The target is a TauD/TfdA-like domain-containing protein from Acinetobacter. Its binding site centres on an exposed, largely hydrophobic strand, flanked by loops and by a helix that presents an arginine. A 63-residue minibinder lies across this surface. All structures and binding outcomes here are computational predictions, and none comes from an assay.

Target sequence: MKIKEQIEINGYAFIPKWIPEEKTLNIANFCGEIFSFNNILGYQSIPEVQQLKPKNKSIQPNLYSSHFGLDYFPLHTDLAHWPTPPRYLMLRCIKGCSSVKTHILPFNKILNDLQNLSANRAIFSTRSNNYNNSILLPMTFNTNKNITFYRWDPLFLLPINSVAKDIQAYFKRIEFADQILDFELLNVGDTLIIDNFKNLHGRSEVSSLELSRIIERVYLKKVY

Starting binder: MTSQEIVADLLKDIDKSLVEKNDNGIKNKKGDLLMFQVFFDNKLFGIYRDKDGKLYPELLEEY

This is the structural model for those sequences.
Amino acid sequence: MKIKEQIEINGYAFIPKWIPEEKTLNIANFCGEIFSFNNILGYQSIPEVQQLKPKNKSIQPNLYSSHFGLDYFPLHTDLAHWPTPPRYLMLRCIKGCSSVKTHILPFNKILNDLQNLSANRAIFSTRSNNYNNSILLPMTFNTNKNITFYRWDPLFLLPINSVAKDIQAYFKRIEFADQILDFELLNVGDTLIIDNFKNLHGRSEVSSLELSRIIERVYLKKVY
Amino acid sequence: MTSQEIVADLLKDIDKSLVEKNDNGIKNKKGDLLMFQVFFDNKLFGIYRDKDGKLYPELLEEY
């Protein structure tokens, strides 16, 4: 089954040991159209291929790794605080470890809960901009007519109504949900492509013995 | 519903004590003060407060 069809059906695609000798950038260009930060003010220095390594907690308040360190990385969507988040992310194992899992939770598994909480009425401000917090983001967003998607991030989205506070409390409770799917990026070339509009994702805690883990991430506009 | 109608509905629930005010004097044609903005459906809406204190959206920019 083609990668695009897997992503359309499941919301993700996992390809074990996918051409492990090949560079991540070449794999990304082969399977999709890369999302580039070059045209985004304040983000032009961010490379298309980002190398993710485990880090201890730090004082740097604006980094995800600074807040969570080796601890469990809660369920979120990437760049949820952007007006329109990137559609896909590709994660590719450069050096893996067996104790770390990537968690995926499809939004369709919690859609009834979100509807019961009136998630379409939730609205957030953003953590990352103290100068001007005047632009607010509803939890739901649309990129094409009549298709509703959800954003969520426990760090960057700050609730500004009672519905949004209820959503925040809800996500604190679901960390043990049976609908969470686990993937291991264990072997070099293990590749996981995630539809960022259809899924939450997270990461289990990293043992202090597994600090050599290296994952590369590329955002994609489109998957072929 | 239109995107503007959806945003208008969202405004009914906003906890005004949690929303940062922008008091720089920006007003629309009706003379109402711009309170904050909402980005939704590739549109940027200005949120204004009428004389009765009711919040309402106007489209500022479409992307």
């Amino acid at each position: 089954m083609k990668i695009k069809e897997q992503i359309e059906i499941n919301g993700y695609a996992f390809i074990p040991k996918w051409i492990p000798e090949e560079k991540t950038l070449n794999i990304a260009n082969f399977c999709g159209e890369i999302f580039s930060f070059n045209n985004i003010l304040g983000y032009q220095s961010i490379p298309e291929v980002q190398q993710l390594k485990p880090k201890n907690k730090s004082i740097q308040p604006n980094l995800y790794s600074s807040h969570f360190g080796l601890d469990y990385f809660p369920l979120h969507t990437d760049l949820a605080h952007w007006p329109t988040p990137p559609r896909y992310l590709m994660l590719r194992c450069i050096k893996g470890c067996s104790s770390v899992k990537t968690h995926i939770l499809p939004f369709n598994k919690i859609l009834n809960d979100l509807q019961n909480l009136s998630a379409n009425r939730a609205i957030f401000s953003t953590r990352s901009n103290n100068y001007n917090n005047s632009i607010l983001l509803p939890m739901t967003f649309n990129t094409n007519k009549n298709i509703t998607f959800y954003r969520w991030d426990p760090l960057f989205l700050l609730p500004i109504n009672s519905v949004a506070k209820d959503i925040q409390a809800y996500f604190k409770r679901i960390e043990f949900a049976d609908q969470i799917l686990d993937f291991e990026l264990l072997n070099v070339g293990d590749t996981l492509i995630i539809d960022n509009f259809k899924n939450l994702h997270g990461r289990s805690e990293v043992s202090s013995l597994e600090l050599s883990r290296i994952i590369e991430r590329v955002y994609l506009k489109k998957v072929y | 519903m239109t995107s503007q109608e959806i945003v208008a509905d969202l405004l009914k629930d906003i906890d005004k004590s949690l929303v940062e005010k922008n008091d720089n004097g920006i007003k629309n044609k009706k003379g109402d003060l711009l309170m904050f903005q909402v980005f939704f459906d590739n549109k940027l809406f200005g949120i204004y407060r009428d004389k009765d204190g009711k919040l309402y959206p106007e489209l500022l920019e479409e992307y």

In the starting model, the binder's first strand pairs with the target's strand. Binder Gln37 makes backbone hydrogen bonds with target Ser134 and Leu136 and leans on Ile135, while binder Phe39 bonds to the Leu136 backbone and rests its ring against Pro83. Binder Phe36 covers target Ser134 and Leu136, and binder Val38 and Phe40 meet target Pro138.

From the binder's first helix, Asp9 and Asp13 form salt bridges with target Arg121, and Leu10 lies against Arg121 and Pro138. In the following loop, binder Ile14 touches target Ile123, and binder Asp15 and Leu18 engage target Ile160. This binder is the initial working design. Each mutant is made from, and compared with, the working design of the moment.

Per the model, Asp15Glu probably does not alter affinity for the target. The original aspartate, in the binder's loop, makes a backbone hydrogen bond with target Ile160. Glutamate keeps the charge but reaches further, forming a salt bridge with target Lys165 in place of that bond, and binder Asp13 gains contact with target Asn161. The exchange appears to be an even one, and Asp15 stays.

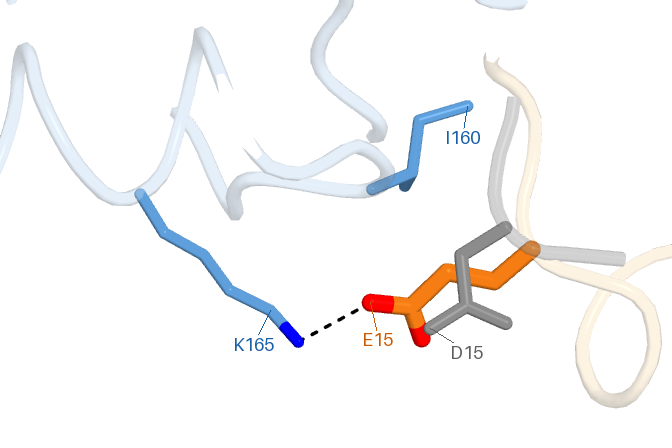
Asp15Glu beside target Ile160 and Lys165, with the old side chain in gray, the new one in orange and target residues in blue. In every panel, a dashed line is a polar contact in that particular model; some don't hold up in repeat predictions, and the text doesn't count them.

The Leu18Ile mutant should bind about as well as the working design. Both isomers rest against target Ile160 from the binder's loop, although binder Ile14 loses its contact with target Ile123. This hydrophobic contact seems indifferent to where the side chain branches. The mutation is not kept.

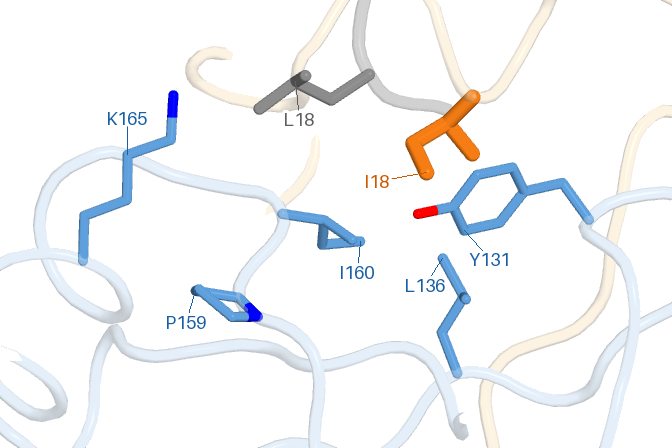
Leu18Ile with target Tyr131, Leu136, Pro159, Ile160 and Lys165.

Set against the working design, Phe39Thr is predicted to be a weaker binder. Phenylalanine in this strand position lays its ring on target Pro83 while its backbone pairs with Leu136. With threonine, the model cannot place the binder reliably, so there are no new contacts to read. A short, polar side chain probably cannot replace the broad face that an aromatic ring offers a proline.

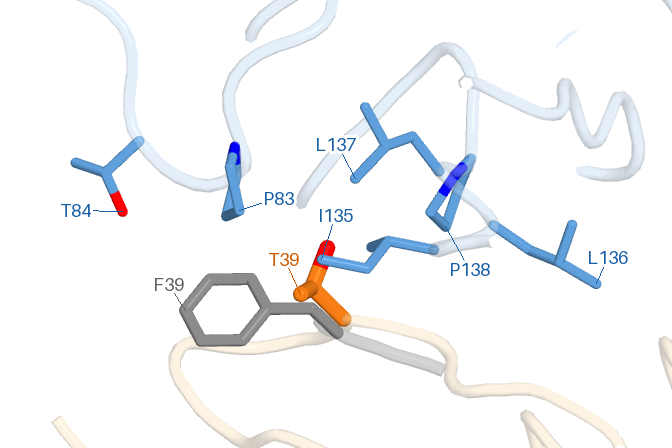
Phe39Thr with target Pro83, Thr84 and the stretch from Ile135 to Pro138.

In a word, the prediction for Phe39Trp is worse. Tryptophan preserves the aromatic character of the residue facing target Pro83, yet the binder again has no dependable placement. Taken with the threonine result, this suggests that size and shape matter here, and that the larger indole may not fit beside the paired strands. Phe39 stays.

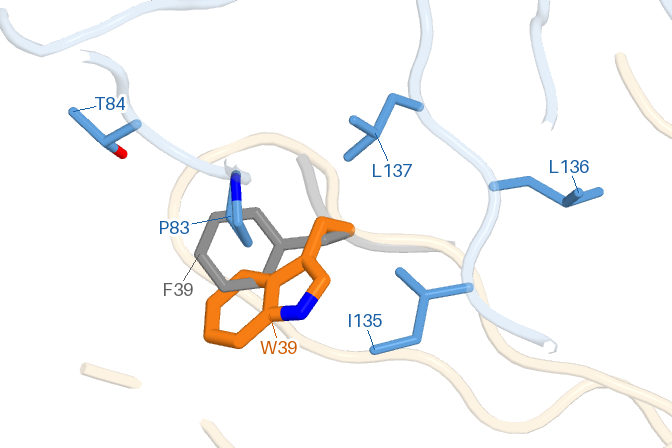
Phe39Trp with target Pro83, Thr84, Ile135, Leu136 and Leu137.

With Phe36Leu, the binder's predicted affinity holds steady. Phenylalanine at this point in the strand spans target Ser134 and Leu136, whereas leucine reaches only Leu136. The hydrophobic contact with Leu136 is probably the useful part, and it does not seem to need a ring. The working design is unchanged.

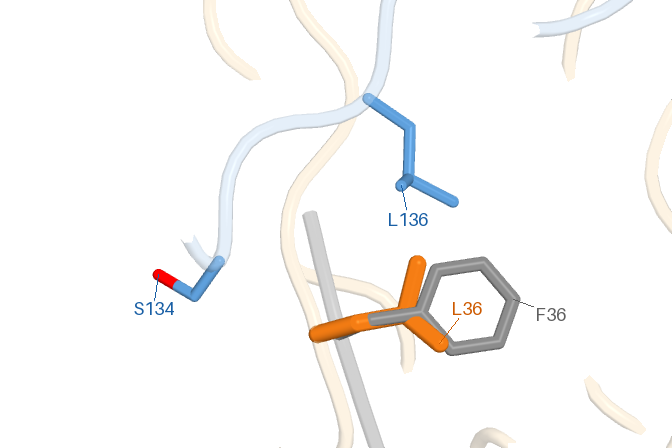
Phe36Leu with target Ser134 and Leu136.

Asp9Tyr probably leaves affinity where it is, according to the model. The salt bridge from the binder's helix to target Arg121 gives way to a tyrosine lying against the same arginine. Arginine can partner aromatic rings as well as carboxylates, which may explain why either residue serves. Asp9 is retained.

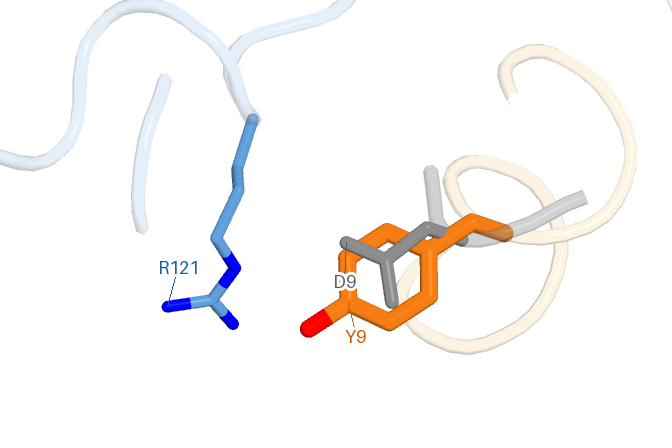
Asp9Tyr with target Arg121.

The Leu10Glu mutant should bind far less tightly than the working design. Leucine reaches from the helix to both target Pro138 and Arg121, and with glutamate the model finds no trustworthy arrangement of the complex. An acid near an arginine might look attractive, but this position seems to need nonpolar packing. Burying a charge against Pro138 would probably add a desolvation cost to the loss of the leucine.

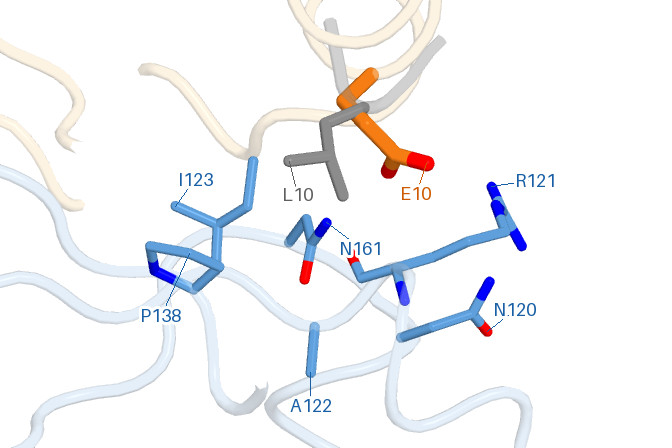
Leu10Glu with target Asn120, Arg121, Ala122, Ile123, Pro138 and Asn161.

Compared with the working design, Asp13Trp is predicted to be an equivalent binder. Tryptophan replaces the aspartate's salt bridge by lying against target Arg121, and adds a hydrogen bond to target Asn161 that involves the backbone. Elsewhere, binder Asp9 loses its own bridge to Arg121, and binder Asp15 loses its backbone bond with target Ile160. The new contacts apparently offset these losses, so the ion pairs at Arg121 look replaceable. The mutation is not adopted.

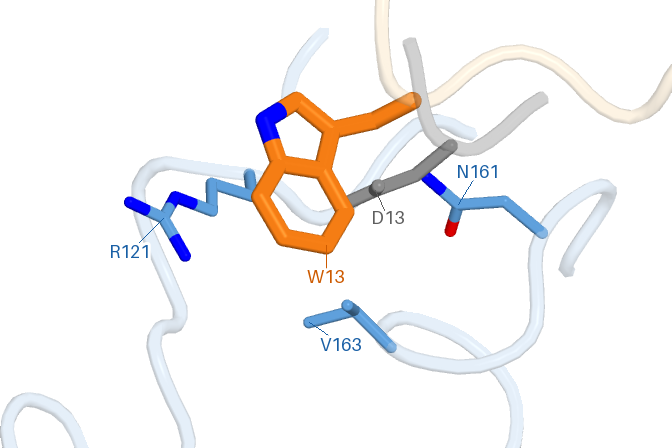
Asp13Trp with target Arg121, Asn161 and Val163.

The computed verdict on Leu10Val is worse. Valine is still hydrophobic, but it is shorter than the leucine that spans target Arg121 and Pro138, and it is less comfortable in a helix. The binder's position becomes uncertain. The predicted penalty is milder than with glutamate, which suggests that this spot needs both nonpolar character and leucine's reach. Leu10 stays.

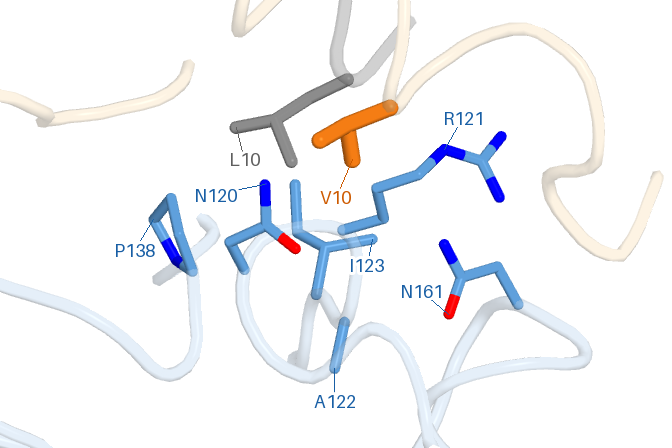
Leu10Val with target Asn120, Arg121, Ala122, Ile123, Pro138 and Asn161.

When the binder takes Leu18His, its modelled affinity stays level. Histidine rests on target Ile160 as leucine does, and binder Asp13 picks up contact with target Asn161. Since leucine, isoleucine and histidine all serve, this loop position is probably exposed enough to accept varied shapes and some polarity. Leu18 remains in the working design.

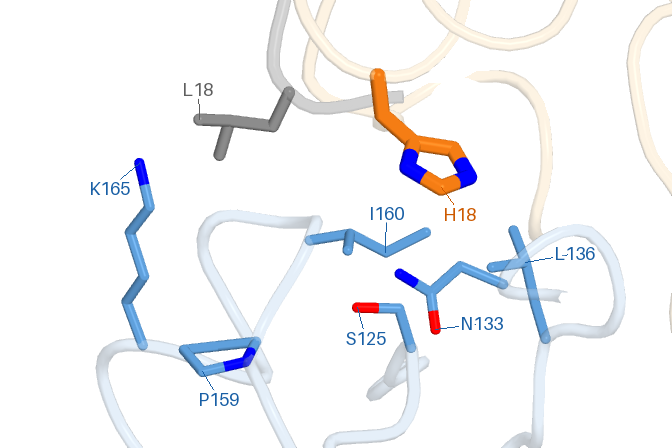
Leu18His with target Ser125, Asn133, Leu136, Pro159, Ile160 and Lys165.

Per the model, Glu20Gln probably boosts affinity for the target. The glutamate, in the binder's loop, only grazes target Asn133. Glutamine hydrogen-bonds to the backbone of target Tyr131, and neighbouring binder Val19 comes to rest on target Leu136. An amide can donate a hydrogen bond where a carboxylate cannot, which may help settle the loop against the target. This mutant becomes the working design.

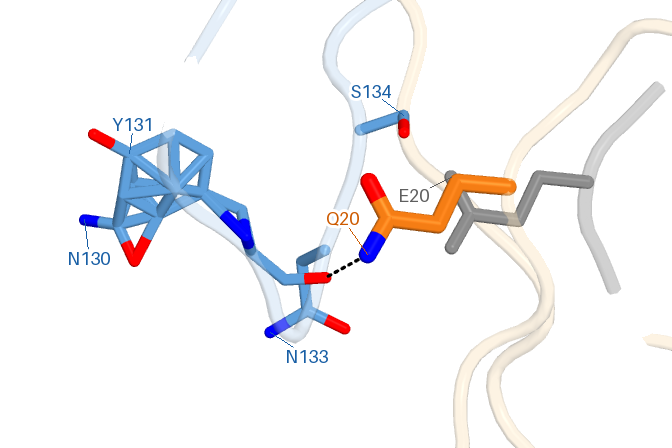
Glu20Gln with target Asn130, Tyr131, Asn133 and Ser134.

The Asn24Asp mutant should bind much as the working design does. Neither residue makes a lasting contact with the target from this loop position. The added negative charge presumably stays in solvent, and the mutation is not carried forward.

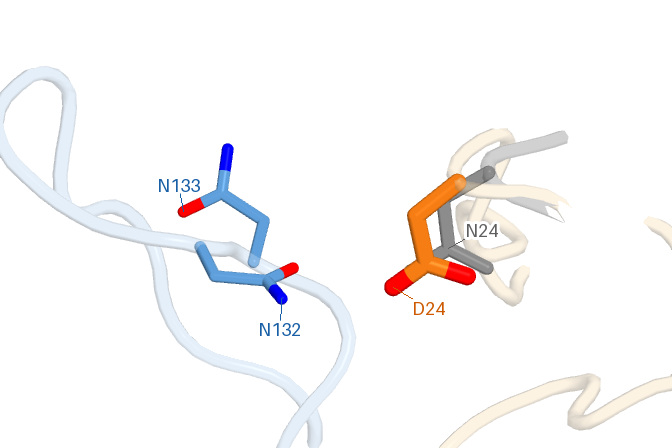
Asn24Asp with target Asn132 and Asn133.

Relative to the working design, Asp41Met is expected to be a weaker binder. The aspartate, in the loop just past the binder's first strand, only brushes target Asn142, while methionine settles against it. The added contact does not explain the decline. One possibility is that a small, polar residue better supports this loop or better suits its polar surroundings. Asp41 stays.

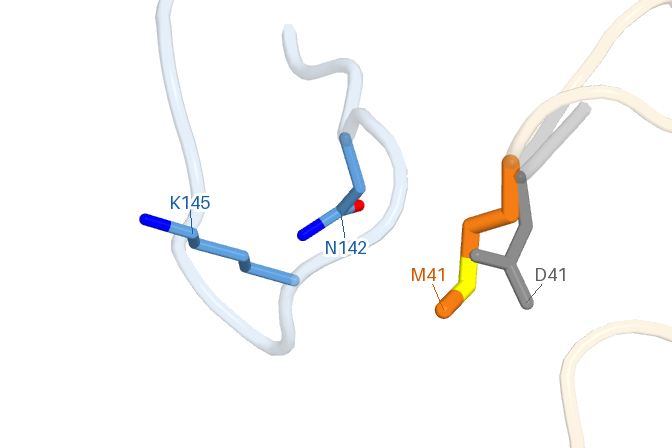
Asp41Met with target Asn142 and Lys145.

The prediction for Val19Ile comes down to one word, neutral. Valine in the binder's loop touches target Leu136, whereas isoleucine holds no consistent contact despite its extra carbon. The valine contact therefore seems to contribute little by itself. The working design keeps Val19.

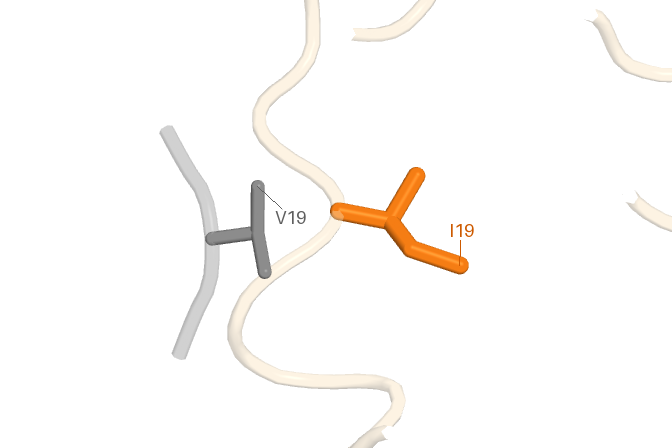
Val19Ile, with the old binder superimposed on the new pose and no target residue near enough to be drawn.

With Phe39Leu, the binder's predicted affinity falls. Leucine keeps both the contact with target Pro83 and the backbone bond with Leu136. It also reaches target Leu137, and binder Asp41 gains a hydrogen bond to target Asn142. However, binder Leu10 and Val38 both lose contact with target Pro138. Since threonine and tryptophan also fare worse, phenylalanine's particular shape may be what seats the binder over this patch, and it is retained.

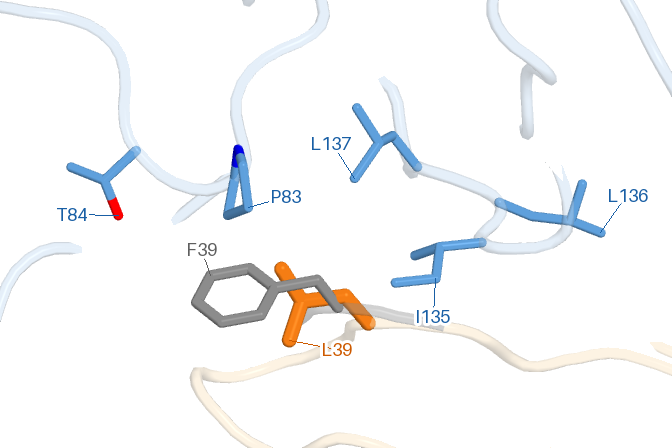
Phe39Leu with target Pro83, Thr84, Ile135, Leu136 and Leu137.

Asp23Lys probably raises affinity, according to the model. Neither the aspartate nor the lysine keeps contact with the target from this loop position, but binder Val19 now also touches target Ile160. The charge reversal may act indirectly by shifting the loop's preferred shape, though the contacts do not establish a cause. The mutation joins Glu20Gln in the working design.

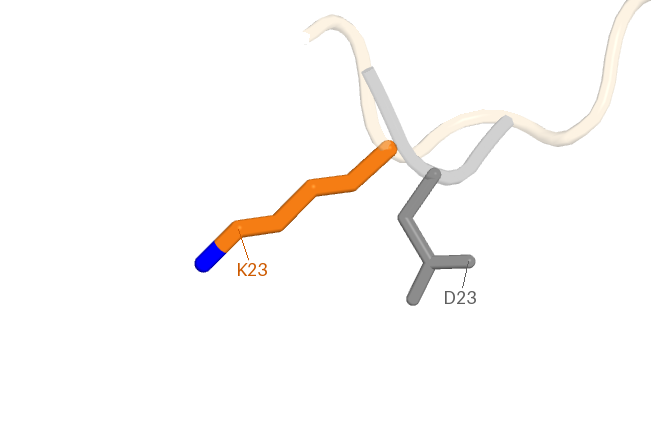
Asp23Lys, with no target residue near enough to be drawn.

The Asp15Ile mutant should bind far more weakly than the working design. Aspartate here makes the backbone bond with target Ile160, and with isoleucine the model no longer settles on a convincing complex. That bond alone is an unlikely explanation, since the earlier glutamate mutant loses it at no predicted cost. More probably, this position needs an acidic or polar residue near target Lys165, or the loop cannot accommodate branching so close to its backbone. Asp15 stays.

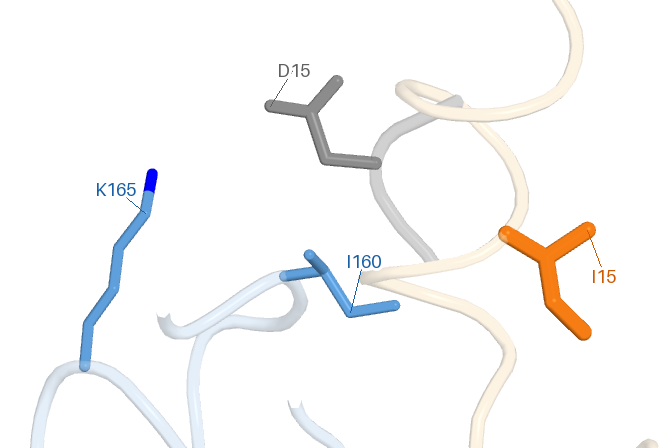
Asp15Ile, with the mutant superimposed on the earlier design's pose, beside target Ile160 and Lys165.

Set against the working design, Lys16Glu is predicted to be a much stronger binder. Neither residue at this loop position has a persistent contact with the target, so direct interactions do not explain the gain. Reversing the charge might ease the approach to target Arg121 and Lys165, or stabilize the binder's own loop. The mutation is carried forward.

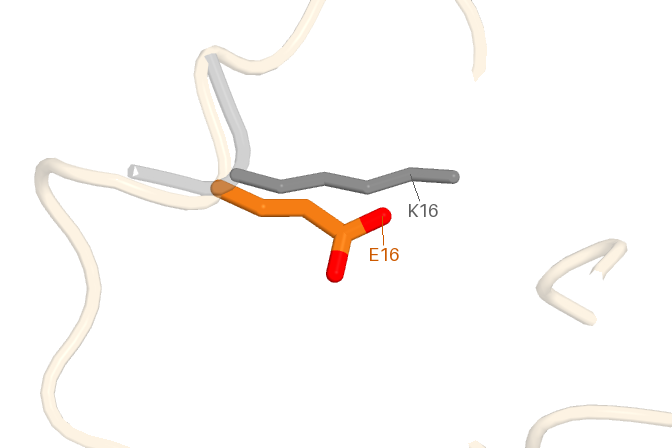
Lys16Glu, with no target residue near enough to be drawn.

The best design overall is Lys16Glu/Glu20Gln/Asp23Lys, which is predicted to bind far better than the starting binder.

Final binder: MTSQEIVADLLKDIDESLVQKNKNGIKNKKGDLLMFQVFFDNKLFGIYRDKDGKLYPELLEEY

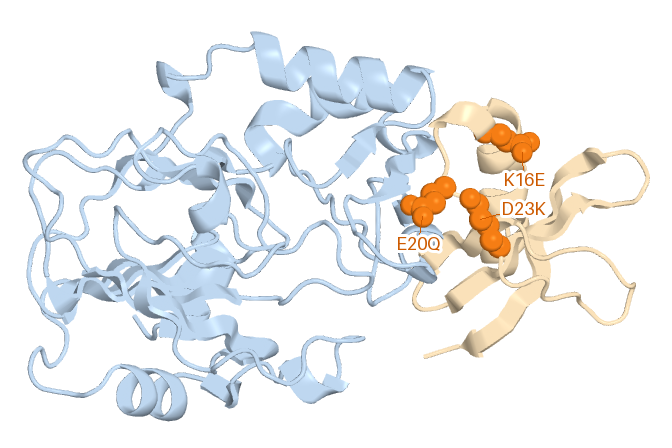
The whole final complex, with the target in pale blue, the binder in pale orange and the side chains that differ from the start as orange spheres.

The final interface is modelled with confidence and preserves the starting contacts. In addition, binder Ile14 reaches target Ile160, binder Val19 lies against target Leu136 and Ile160, and binder Val38 meets target Leu136. The bond from binder Gln20 to target Tyr131 is not among the final contacts, so it should not be treated as an anchor.

For this target, the predictions favor a binder strand that pairs with the backbone of target Ser134 and Leu136, with hydrophobic side chains covering Leu136 and Pro138. The most demanding binder positions tested are Phe39, against target Pro83, and Leu10, against target Arg121 and Pro138. Threonine, leucine and tryptophan are best avoided at the former, and valine and especially glutamate at the latter. Binder position 15, near target Ile160 and Lys165, favors an acid over isoleucine, and position 41 favors aspartate over methionine.

There is more latitude elsewhere in the binder. Position 9 or 13 can meet target Arg121 with either an acid or an aromatic ring, position 18 accepts leucine, isoleucine or histidine, and position 36 accepts phenylalanine or leucine. The predicted gains all come from the loop between the binder's first helix and first strand, where the model favors glutamate at 16, glutamine at 20 and lysine at 23, even though positions 16 and 23 make no lasting contact with the target.